How does a binder grip a stretch of helical surface where acids, bases and amides are interspersed with only a few greasy side chains? It has to cover the nonpolar patches while offering each buried polar group a replacement for the water it loses. That is the problem facing a nanobody at this site on human ENPP4.

Target sequence: LPPKLLLVSFDGFRADYLKNYEFPHLQNFIKEGVLVEHVKNVFITKTFPNHYSIVTGLYEESHGIVANSMYDAVTKKHFSDSNDKDPFWWNEAVPIWVTNQLQENRSSAAAMWPGTDVPIHDTISSYFMNYNSSVSFEERLNNITMWLNNSNPPVTFATLYWEEPDASGHKYGPEDKENMSRVLKKIDDLIGDLVQRLKMLGLWENLNVIITSDHGMTQCSQDRLINLDSCIDHSYYTLIDLSPVAAILPKINRTEVYNKLKNCSPHMNVYLKEDIPNRFYYQHNDRIQPIILVADEGWTIVLNESSQKLGDHGYDNSLPSMHPFLAAHGPAFHKGYKHSTINIVDIYPMMCHILGLKPHPNNGTFGHTKCLLVDQWCI

Starting nanobody: EVQLVESGGGVVQPGRSLRLSCAASGFTVSSNWMSWVRQAPGKGLEWIGDIYVGGSRFYNPSLKSLVTISRDDSTNTLYLQMNSLRAEDTAIYYCAKGKDYDSIYFDIWGKGTLVTVSS

The predicted pose of the binder on its target:
């Protein structure tokens, strides 16, 4: 009776992979649904911030997950991908699964989406998996579909997260056609499995499904390194995050640290916090450090002279290489419709509309996505 | 010609394990979703499990801890591993090919292989 939504993320799925590689299963999904060719994500274009922006509709400065590595000077707390469970970090916003879980006669389920194994505002989904990257896609799919099919009160909002193609994009780089083709074919087969399973359980016709991603990937090179140790002694600052957006906490006068860094490389922009471009919406949170360094696309900030990554993300969110896509299918969505661009924060109010939830204040614009929806007058 | 041929059946003692094979010809196993089904004497068909194109596997909940489905692309063969066999596992075991990846129907069945669990 209540509408149901499954939100799926394949981490690091660059929008133009759809044009440059074969996706028979995803293309069938799109043909019977909608495609948004580019999603403009939030700066910085990293995993934790963008996944939280999808589910809160907020820029990073507003939801408080401002990077994959953070430091809070007031509490002296550190956040990283191995130290992300303290609700302190997540409580500056209310993600959609919390709002949904609190509804009468509804519940939420999660298979590894960032933040879903943390009680946020003292609320956690009734069904969830503790994060473990060794858990197979098969097991995640089994759990999420079981919960969608067999729960009381019914699961009406569910999330599913997978680490590819991000992991392989870092390892090989997006320009490695042979390896990326193999990886992306596997992902397409897993999308086929998802659709097949939903059909076999009788869920397909009445479940709304969004397949999206958090960011893209760009090619890196050992020829494009910015050696921070060449410009400034470690003793002058604490390093909170390194590349491609370095977060610098000065140990001495901030202006002196800035002056040592500002001419370090022509391939890096150095910003005092108050000088960060307004278009980033990345200034008004105490977790954003007093100085940030933003590398040019494809450049890597290092402390010594080597890097293991052949691909990376986190760069300026105006870069097409940082943009993911969005595809959707289900009773709420048109069939065979393509749309060029939305902002990643627009996904949240659209999801709230589909689920009949009152959105919290957010940065999304419902009008940007209403043409995807059958119950909306477009134009 | 499109065919599925099961093998590996026979008489086996309770508590033992058995692996059944399903050799496919005329199509590629890994490009299709595939299934194992069994029929005990005097009973209806009982679904055992599926393997999908992407390798995801789904099992009958009553059998989940006792069976494993796999495939070998190099020999174009589907397998059913069964453990801790009991007399109630006596059945004809069939493999089947799904009609296409987005359908719930089978279009090709094997002839079956008989497994008898007997002391």
């Amino acid at each position: 009776l209540p509408p149901k939504l499954l939100l799926v993320s394949f981490d690091g799925f660059r929008a133009d992979y759809l044009k440059n590689y074969e996706f028979p299963h995803l293309q069938n999904f799109i043909k019977e649904g909608v495609l948004v060719e580019h999603v403009k994500n939030v700066f910085i274009t990293k995993t934790f911030p963008n996944h939280y922006s999808i589910v809160t509709g907020l820029y990073e400065e507003s939801h408080g997950i401002v990077a994959n590595s953070m430091y809070d000077a007031v509490t002296k707390k550190h956040f990283s991908d191995s130290n992300d469970k303290d609700p302190f970090w997540w409580n500056e916003a209310v993600p959609i699964w919390v709002t949904n879980q609190l509804q009468e006669n509804r519940s939420s389920a999660a298979a590894m989406w960032p933040g879903t194994d943390v009680p946020i505002h003292d609320t956690i989904s009734s069904y969830f998996m503790n994060y473990n990257s060794s858990v197979s896609f098969e097991e995640r799919l089994n759990n999420i579909t079981m919960w969608l099919n067999n729960s009381n009160p019914p699961v009406t909002f569910a999330t599913l997260y997978w680490e590819e193609p991000d992991a392989s994009g870092h390892k090989y780089g997006p320009e490695d056609k042979e390896n990326m083709s193999r990886v992306l074919k596997k992902i397409d087969d897993l999308i086929g499995d998802l659709v097949q399973r939903l059909k076999m359980l009788g869920l397909w016709e009445n479940l709304n499904v969004i397949i999206t991603s958090d960011h893209g990937m760009t090619q890196c090179s050992q020829d494009r390194l910015i050696n921070l140790d060449s410009c400034i002694d470690h003793s002058y600052y604490t390093l909170i995050d390194l590349s491609p957006v370095a977060a610098i906490l000065p140990k001495i006068n901030r202006t002196e640290v800035y002056n040592k860094l500002k001419n370090c490389s022509p391939h890096m922009n150095v910003y005092l916090k108050e000088d960060i471009p307004n278009r980033f919406y990345y200034q008004h949170n105490d977790r954003i450090q007093p100085i940030i360094l933003v590398a040019d696309e494809g450049w890597t900030i290092v402390l010594n002279e080597s890097s293991q990554k052949l691909g990376d993300h986190g760069y300026d969110n105006s870069l097409p290489s940082m943009h993911p896509f969005l595809a959707a299918h289900g009773p709420a969505f048109h069939k065979g419709y393509k749309h060029s661009t939305i902002n990643i924060v627009d996904i949240y109010p659209m999801m709230c509309h589909i689920l009949g939830l009152k959105p919290h204040p957010n940065n999304g614009t419902f009008g940007h996505t209403k043409c995807l929806l059958v119950d909306q007058w477009c134009i | 010609e499109v065919q599925l041929v099961e093998s590996g059946g026979g008489v086996v003692q309770p508590g033992r394990s058995l692996r059944l094979s399903c050799a496919a010809s005329g199509f590629t196993v890994s490009s299709n979703w595939m299934s194992w089904v069994r029929q005990a004497p005097g009973k209806g068909l009982e679904w055992i499990g599926d393997i999908y194109v992407g390798g995801s596997r789904f099992y009958n909940p009553s059998l989940k801890s006792l069976v494993t489905i796999s495939r070998d692309d190099s020999t174009n063969t589907l397998y059913l591993q069964m453990n801790s066999l009991r007399a109630e596992d006596t059945a004809i075991y069939y493999c089947a090919k799904g009609k296409d990846y987005d359908s719930i129907y089978f279009d090709i069945w094997g002839k079956g292989t008989l497994v008898t669990v007997s002391s």

Residues are numbered sequentially along each chain, not by an antibody scheme. Every structure and every effect on binding here is a computed estimate, presumably reasonable but never measured. All edits are to the nanobody, and each variant is compared with the baseline, the best design so far.

Q: Binder Ser56, in CDR2, rests against target Glu138 and hydrogen-bonds to Asp193. In CDR3, Asp102 forms a salt bridge with target Lys199, and Ser103 grazes target Gln196 and Met200. After Ser56Glu, Asp102Trp and Ser103Gln, how well does the nanobody bind?

A: Probably far less well, and the baseline stays. No reliable pose emerges. Placing an acid between two target acids while removing a salt bridge could explain this, but the edits cannot be separated.

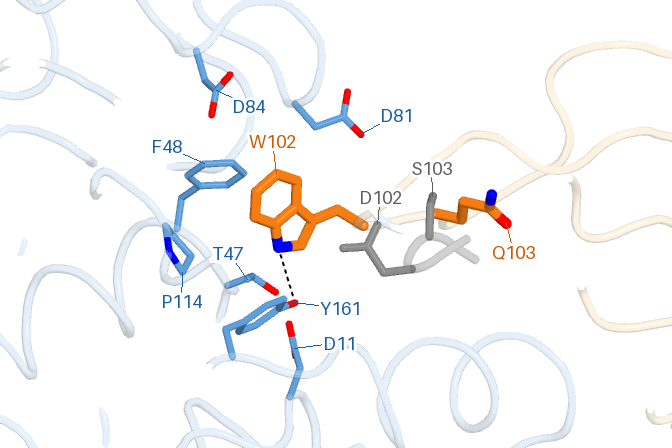
Asp102Trp and Ser103Gln near target Phe48 and Tyr161, with the old binder overlaid on the new pose, old side chains gray, new ones orange and target residues blue. Each close-up shows one of several predicted models, with close polar atoms joined by dashes; the description keeps to bonds found in a majority of the models.

Q: Binder Trp33 lies against target Gln196 and Met200. Next to Ser56, binder Arg57 pairs with target Glu138 and makes backbone hydrogen bonds to it and Asn142. Suppose someone swaps in Trp33Thr, Ser56His and Arg57Lys. Is that an upgrade?

A: No, a large predicted downgrade, with no trustworthy pose. Threonine offers much less surface than tryptophan, histidine may crowd serine's niche, and lysine keeps arginine's charge without its hydrogen-bonding geometry. Any of these could contribute.

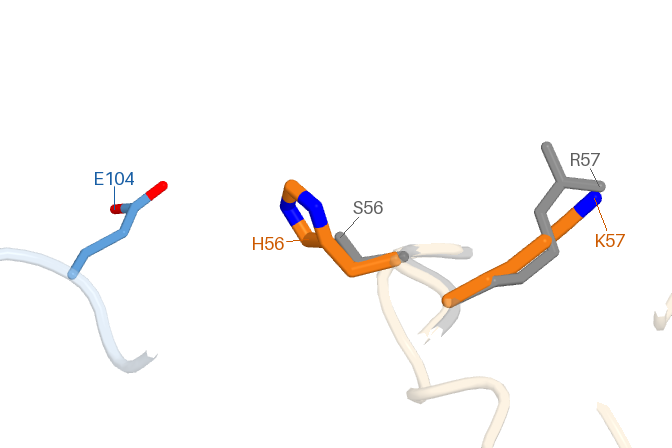
Ser56His and Arg57Lys near target Glu104, with the old binder overlaid on the new pose.

Q: Binder Val53 makes a backbone hydrogen bond to target Asp193, while binder Tyr105 has no consistent target partner. Val53Ser with Tyr105Ala: keep or toss?

A: Either. Predicted binding hardly changes, so the baseline stands. Ser53 only brushes Asp193, while binder Tyr52 gains a hydrogen bond to target Arg197, perhaps offsetting the loss.

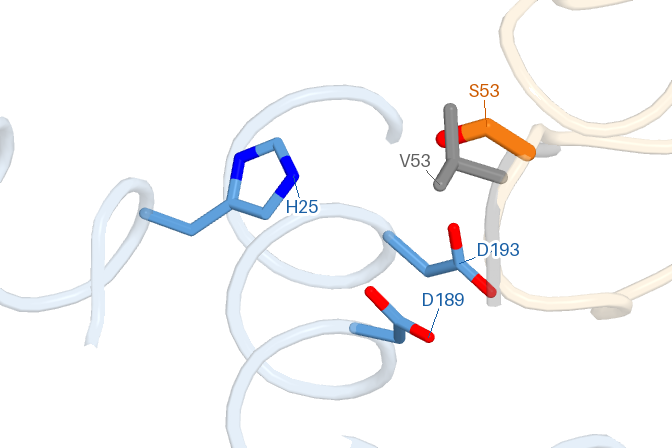
Val53Ser beside target His25, Asp189 and Asp193.

Q: Again, binder Val53 bonds to target Asp193 and binder Asp102 pairs with target Lys199. What would you expect from Val53Arg, Asp102Tyr and Tyr105Ala?

A: Probably much weaker binding, and the nanobody cannot be placed with confidence. Since Tyr105Ala is tolerated in the previous variant, suspicion falls on the long arginine, the ring replacing a paired acid, or both.

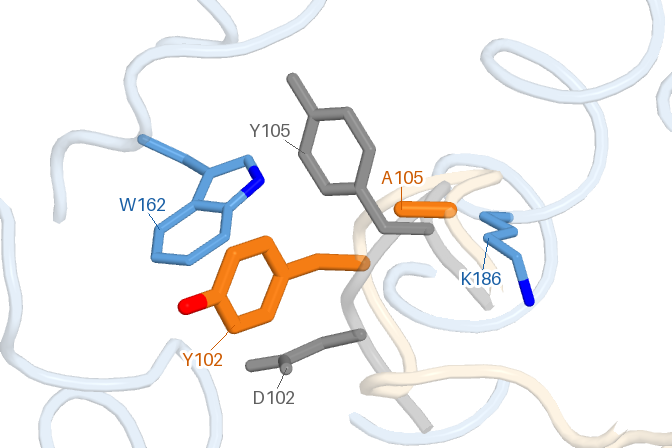
Asp102Tyr and Tyr105Ala near target Trp162 and Lys186, with the old binder overlaid on the new pose.

Q: Take those same three positions and add binder Ser31, which has no lasting target contact. How does binding fare after Ser31Tyr, Val53Tyr, Asp102Glu and Tyr105Ala?

A: It is predicted to improve, and all four edits enter the baseline. Tyr53 keeps the backbone bond to Asp193 and spreads over target His25, Asp189 and Gly192, while binder Tyr101 settles against target Asn28. Tyr31 and Glu102 merely skim target Lys185 and Lys199, respectively. The broad ring at 53 is a plausible source of the gain, though it is not tested alone.

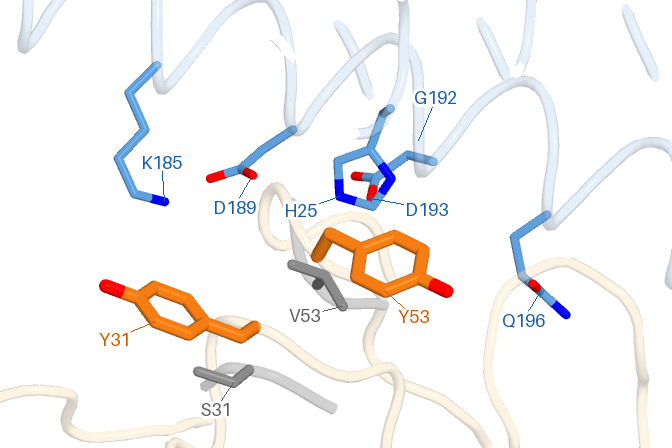
Val53Tyr and Ser31Tyr with target His25, Lys185, Asp189, Gly192 and Asp193.

Q: Binder Tyr31 and Ser103 only just reach target Lys185 and Gln196, respectively. Would Tyr31Ser with Ser103Tyr be an upgrade?

A: No, more of a wash in the prediction, and neither edit is adopted. Ser31 loses touch with the target, while Tyr103 meets target Lys199, Trp204 and Glu205, hydrogen-bonding to the last. Added contacts need not bring a net gain, possibly because stripping water from charged groups has a price.

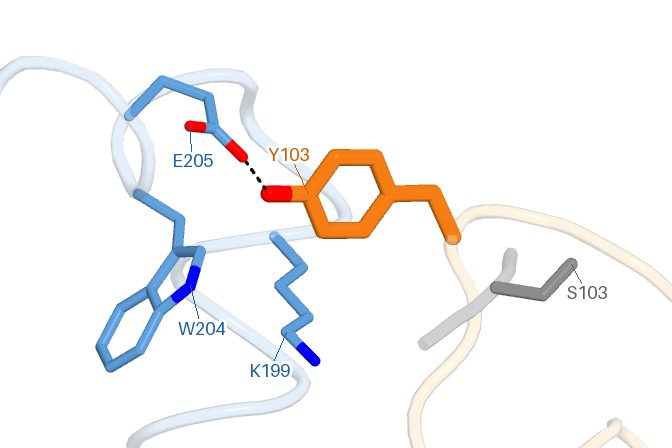
Ser103Tyr beside target Lys199, Trp204 and Glu205.

Q: Binder Tyr31 still grazes target Lys185, and binder Ser35 has no regular target contact. Tyr31Ser with Ser35Gly: keep or toss?

A: Keep; predicted binding improves, making this the baseline. Neither new residue engages the target, but binder Tyr53 now presses against target Gln196 and hydrogen-bonds to it. The effect may be indirect, through a small adjustment of the loops.

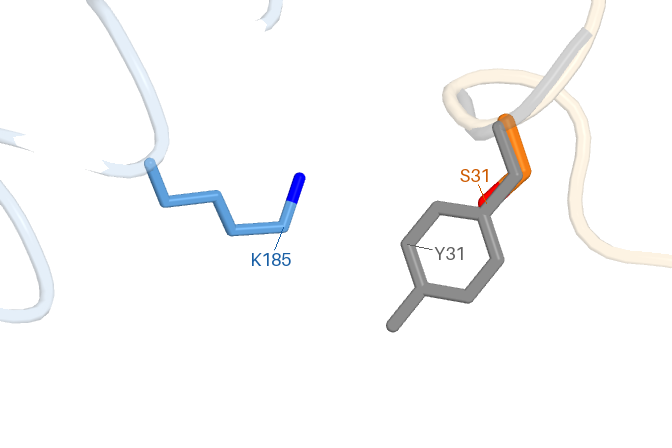
Tyr31Ser near target Lys185.

Q: Binder Gly55 makes a backbone hydrogen bond to target Asp193, whereas binder Gly35 has no steady partner. What, if anything, should Gly35Ser and Gly55Arg do to binding?

A: Probably weaken it, though the prediction is uncertain, and the baseline stays. The pose shifts, leaving Arg55 only glancing contact with target Glu138 and Asp193. Binder Tyr53 loses its bond to Gln196, and Arg57 its packing against Glu138. A positive charge looks attractive near two acids, but this turn may need glycine's flexibility.

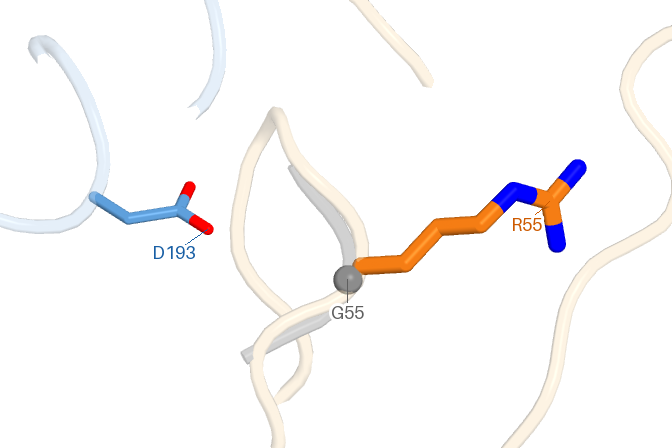
Gly55Arg beside target Asp193.

Q: Neither Gly35 nor Lys99 of the binder consistently touches the target. After Gly35Ser and Lys99Glu, how well does it bind?

A: Probably about as well as before, so the baseline is unchanged. Both replacements also stay out of the interface, which may be why even a charge reversal is tolerated.

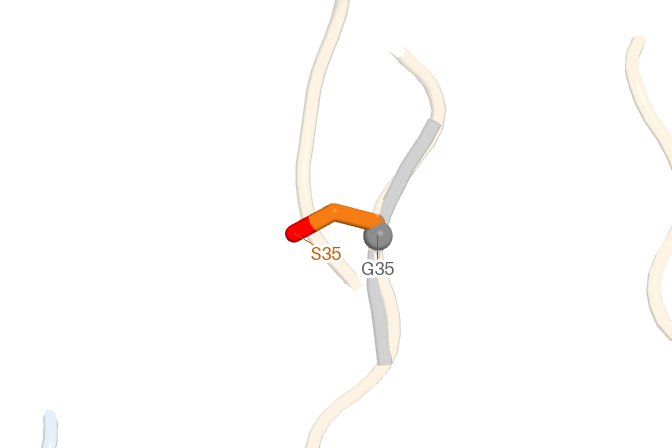
Gly35Ser, with no target residue near enough to draw.

Q: Binder Ile104 leans on target Lys199 and Met200. Suppose Gly35Ser comes with Ile104Leu. Is that an upgrade?

A: No, probably a downgrade in predicted binding, and it is set aside. Leu104 touches the same two residues and Ser35 still has no partner, so the contacts do not explain the result.

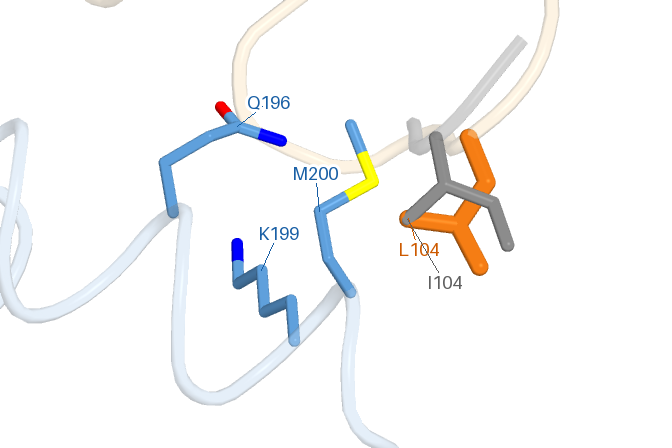
Ile104Leu beside target Gln196, Lys199 and Met200.

Q: In the current baseline, binder Glu102 forms a salt bridge with target Lys199, and binder Ile104 covers Lys199 and Met200. Glu102Gln with Ile104Arg: keep or toss?

A: Keep; predicted binding improves slightly, and both edits join the baseline. Gln102 only brushes target Gln196 and Lys199, so the salt bridge appears dispensable in this combination. Arg104 still lies against Met200, perhaps using its hydrocarbon stem while its charged tip stays in water.

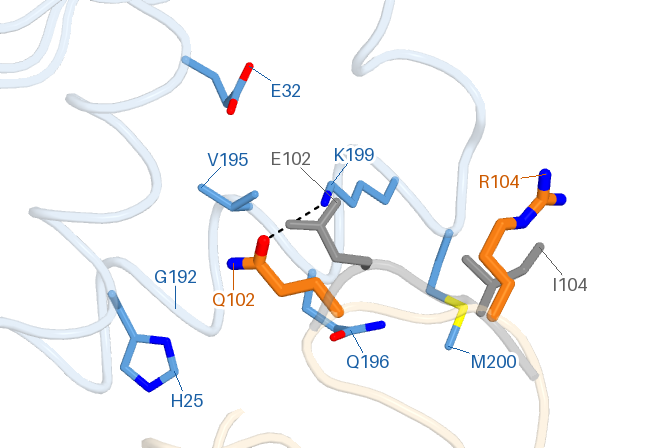
Ile104Arg and Glu102Gln with target residues including Gln196, Lys199 and Met200.

Q: Binder Gly54 makes backbone hydrogen bonds to target Lys186 and Asp193, and binder Ser56 holds Asp193 through both backbone and side chain. What would you expect from Gly54Phe and Ser56Tyr?

A: Probably far weaker binding, so neither is retained. There is no dependable pose to inspect, but two large rings may stop this compact turn from closing around Asp193.

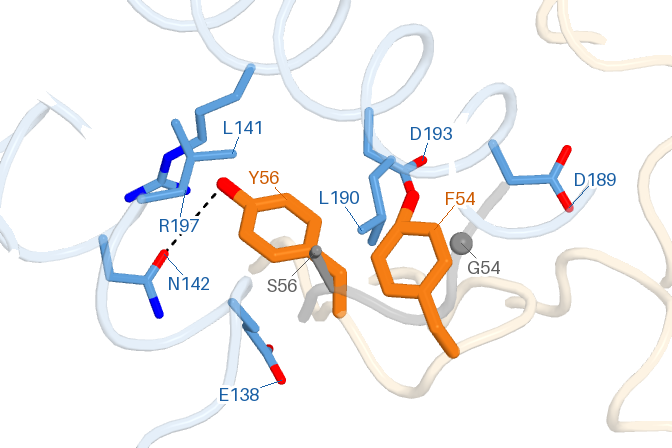
Ser56Tyr and Gly54Phe with target residues including Glu138, Asp189, Asp193 and Arg197.

Q: Binder Ser31, Gly35 and Ile108 all lack persistent target contacts. How does binding look after Ser31Asp, Gly35Ser and Ile108His?

A: Probably much the same, and the baseline holds. Asp31 grazes target Lys185, while the other two remain unengaged. Binder Trp33 and the backbone of Gln102 gain hydrogen bonds to target Gln196, which may simply replace bonds to water.

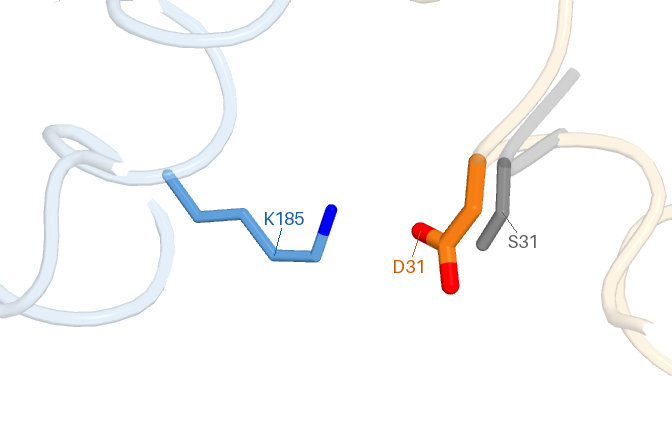
Ser31Asp near target Lys185.

Q: Binder Tyr52 lies across target Asp193, Gln196 and Arg197. Binder Tyr101 nestles against target His25 and Asn28, hydrogen-bonding to both. Would Tyr52His with Tyr101His be an upgrade?

A: No, a steep predicted downgrade, with no convincing pose, and the baseline remains. Histidine is aromatic too, but smaller and more polar, so it may lack the reach needed at one or both positions.

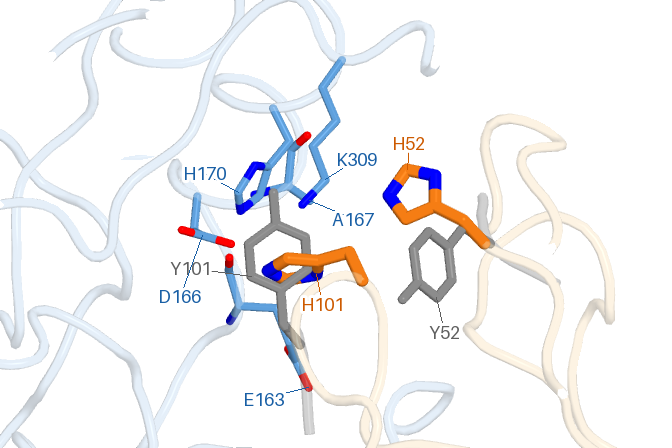
Tyr101His and Tyr52His near target Glu163, Asp166 and His170, with the old binder overlaid on the new pose.

The best design overall carries Ser35Gly, Val53Tyr, Asp102Gln, Ile104Arg and Tyr105Ala. It is predicted to bind far better than the starting nanobody, with moderate confidence in the modelled interface.

Final sequence: EVQLVESGGGVVQPGRSLRLSCAASGFTVSSNWMGWVRQAPGKGLEWIGDIYYGGSRFYNPSLKSLVTISRDDSTNTLYLQMNSLRAEDTAIYYCAKGKDYQSRAFDIWGKGTLVTVSS

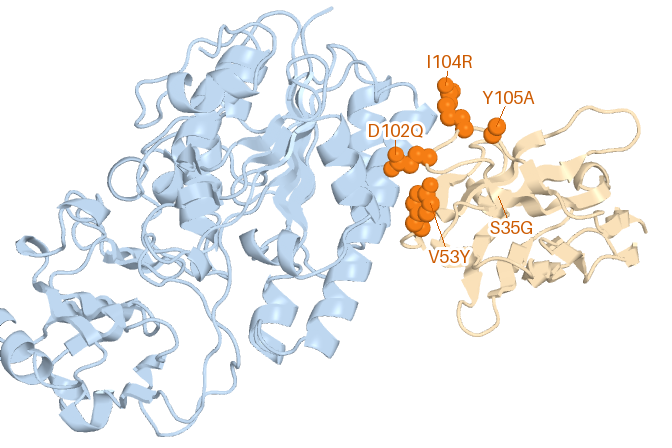
The final complex, with the target pale blue, the binder pale orange and side chains that differ from the start as orange spheres.

So what does this target want? The predictions favor a compact CDR2 turn, Gly54, Gly55 and Ser56, hydrogen-bonded around target Asp193. Beside it, binder Arg57 pairs with target Glu138, and binder Phe58 covers target Leu141, Asn142 and Arg197. They also favor broad rings with polar tips, as at Tyr52, Tyr53 and Tyr101, while binder Trp33 and Arg104 supply surface against target Met200. Position 102 can be polar without being acidic.

The predictions argue against combinations that put bulk into positions 54 to 56, shrink the interface aromatics or place a ring at 102, although no single edit is shown to be responsible. Extra contacts, as at position 103, do not guarantee better predicted binding.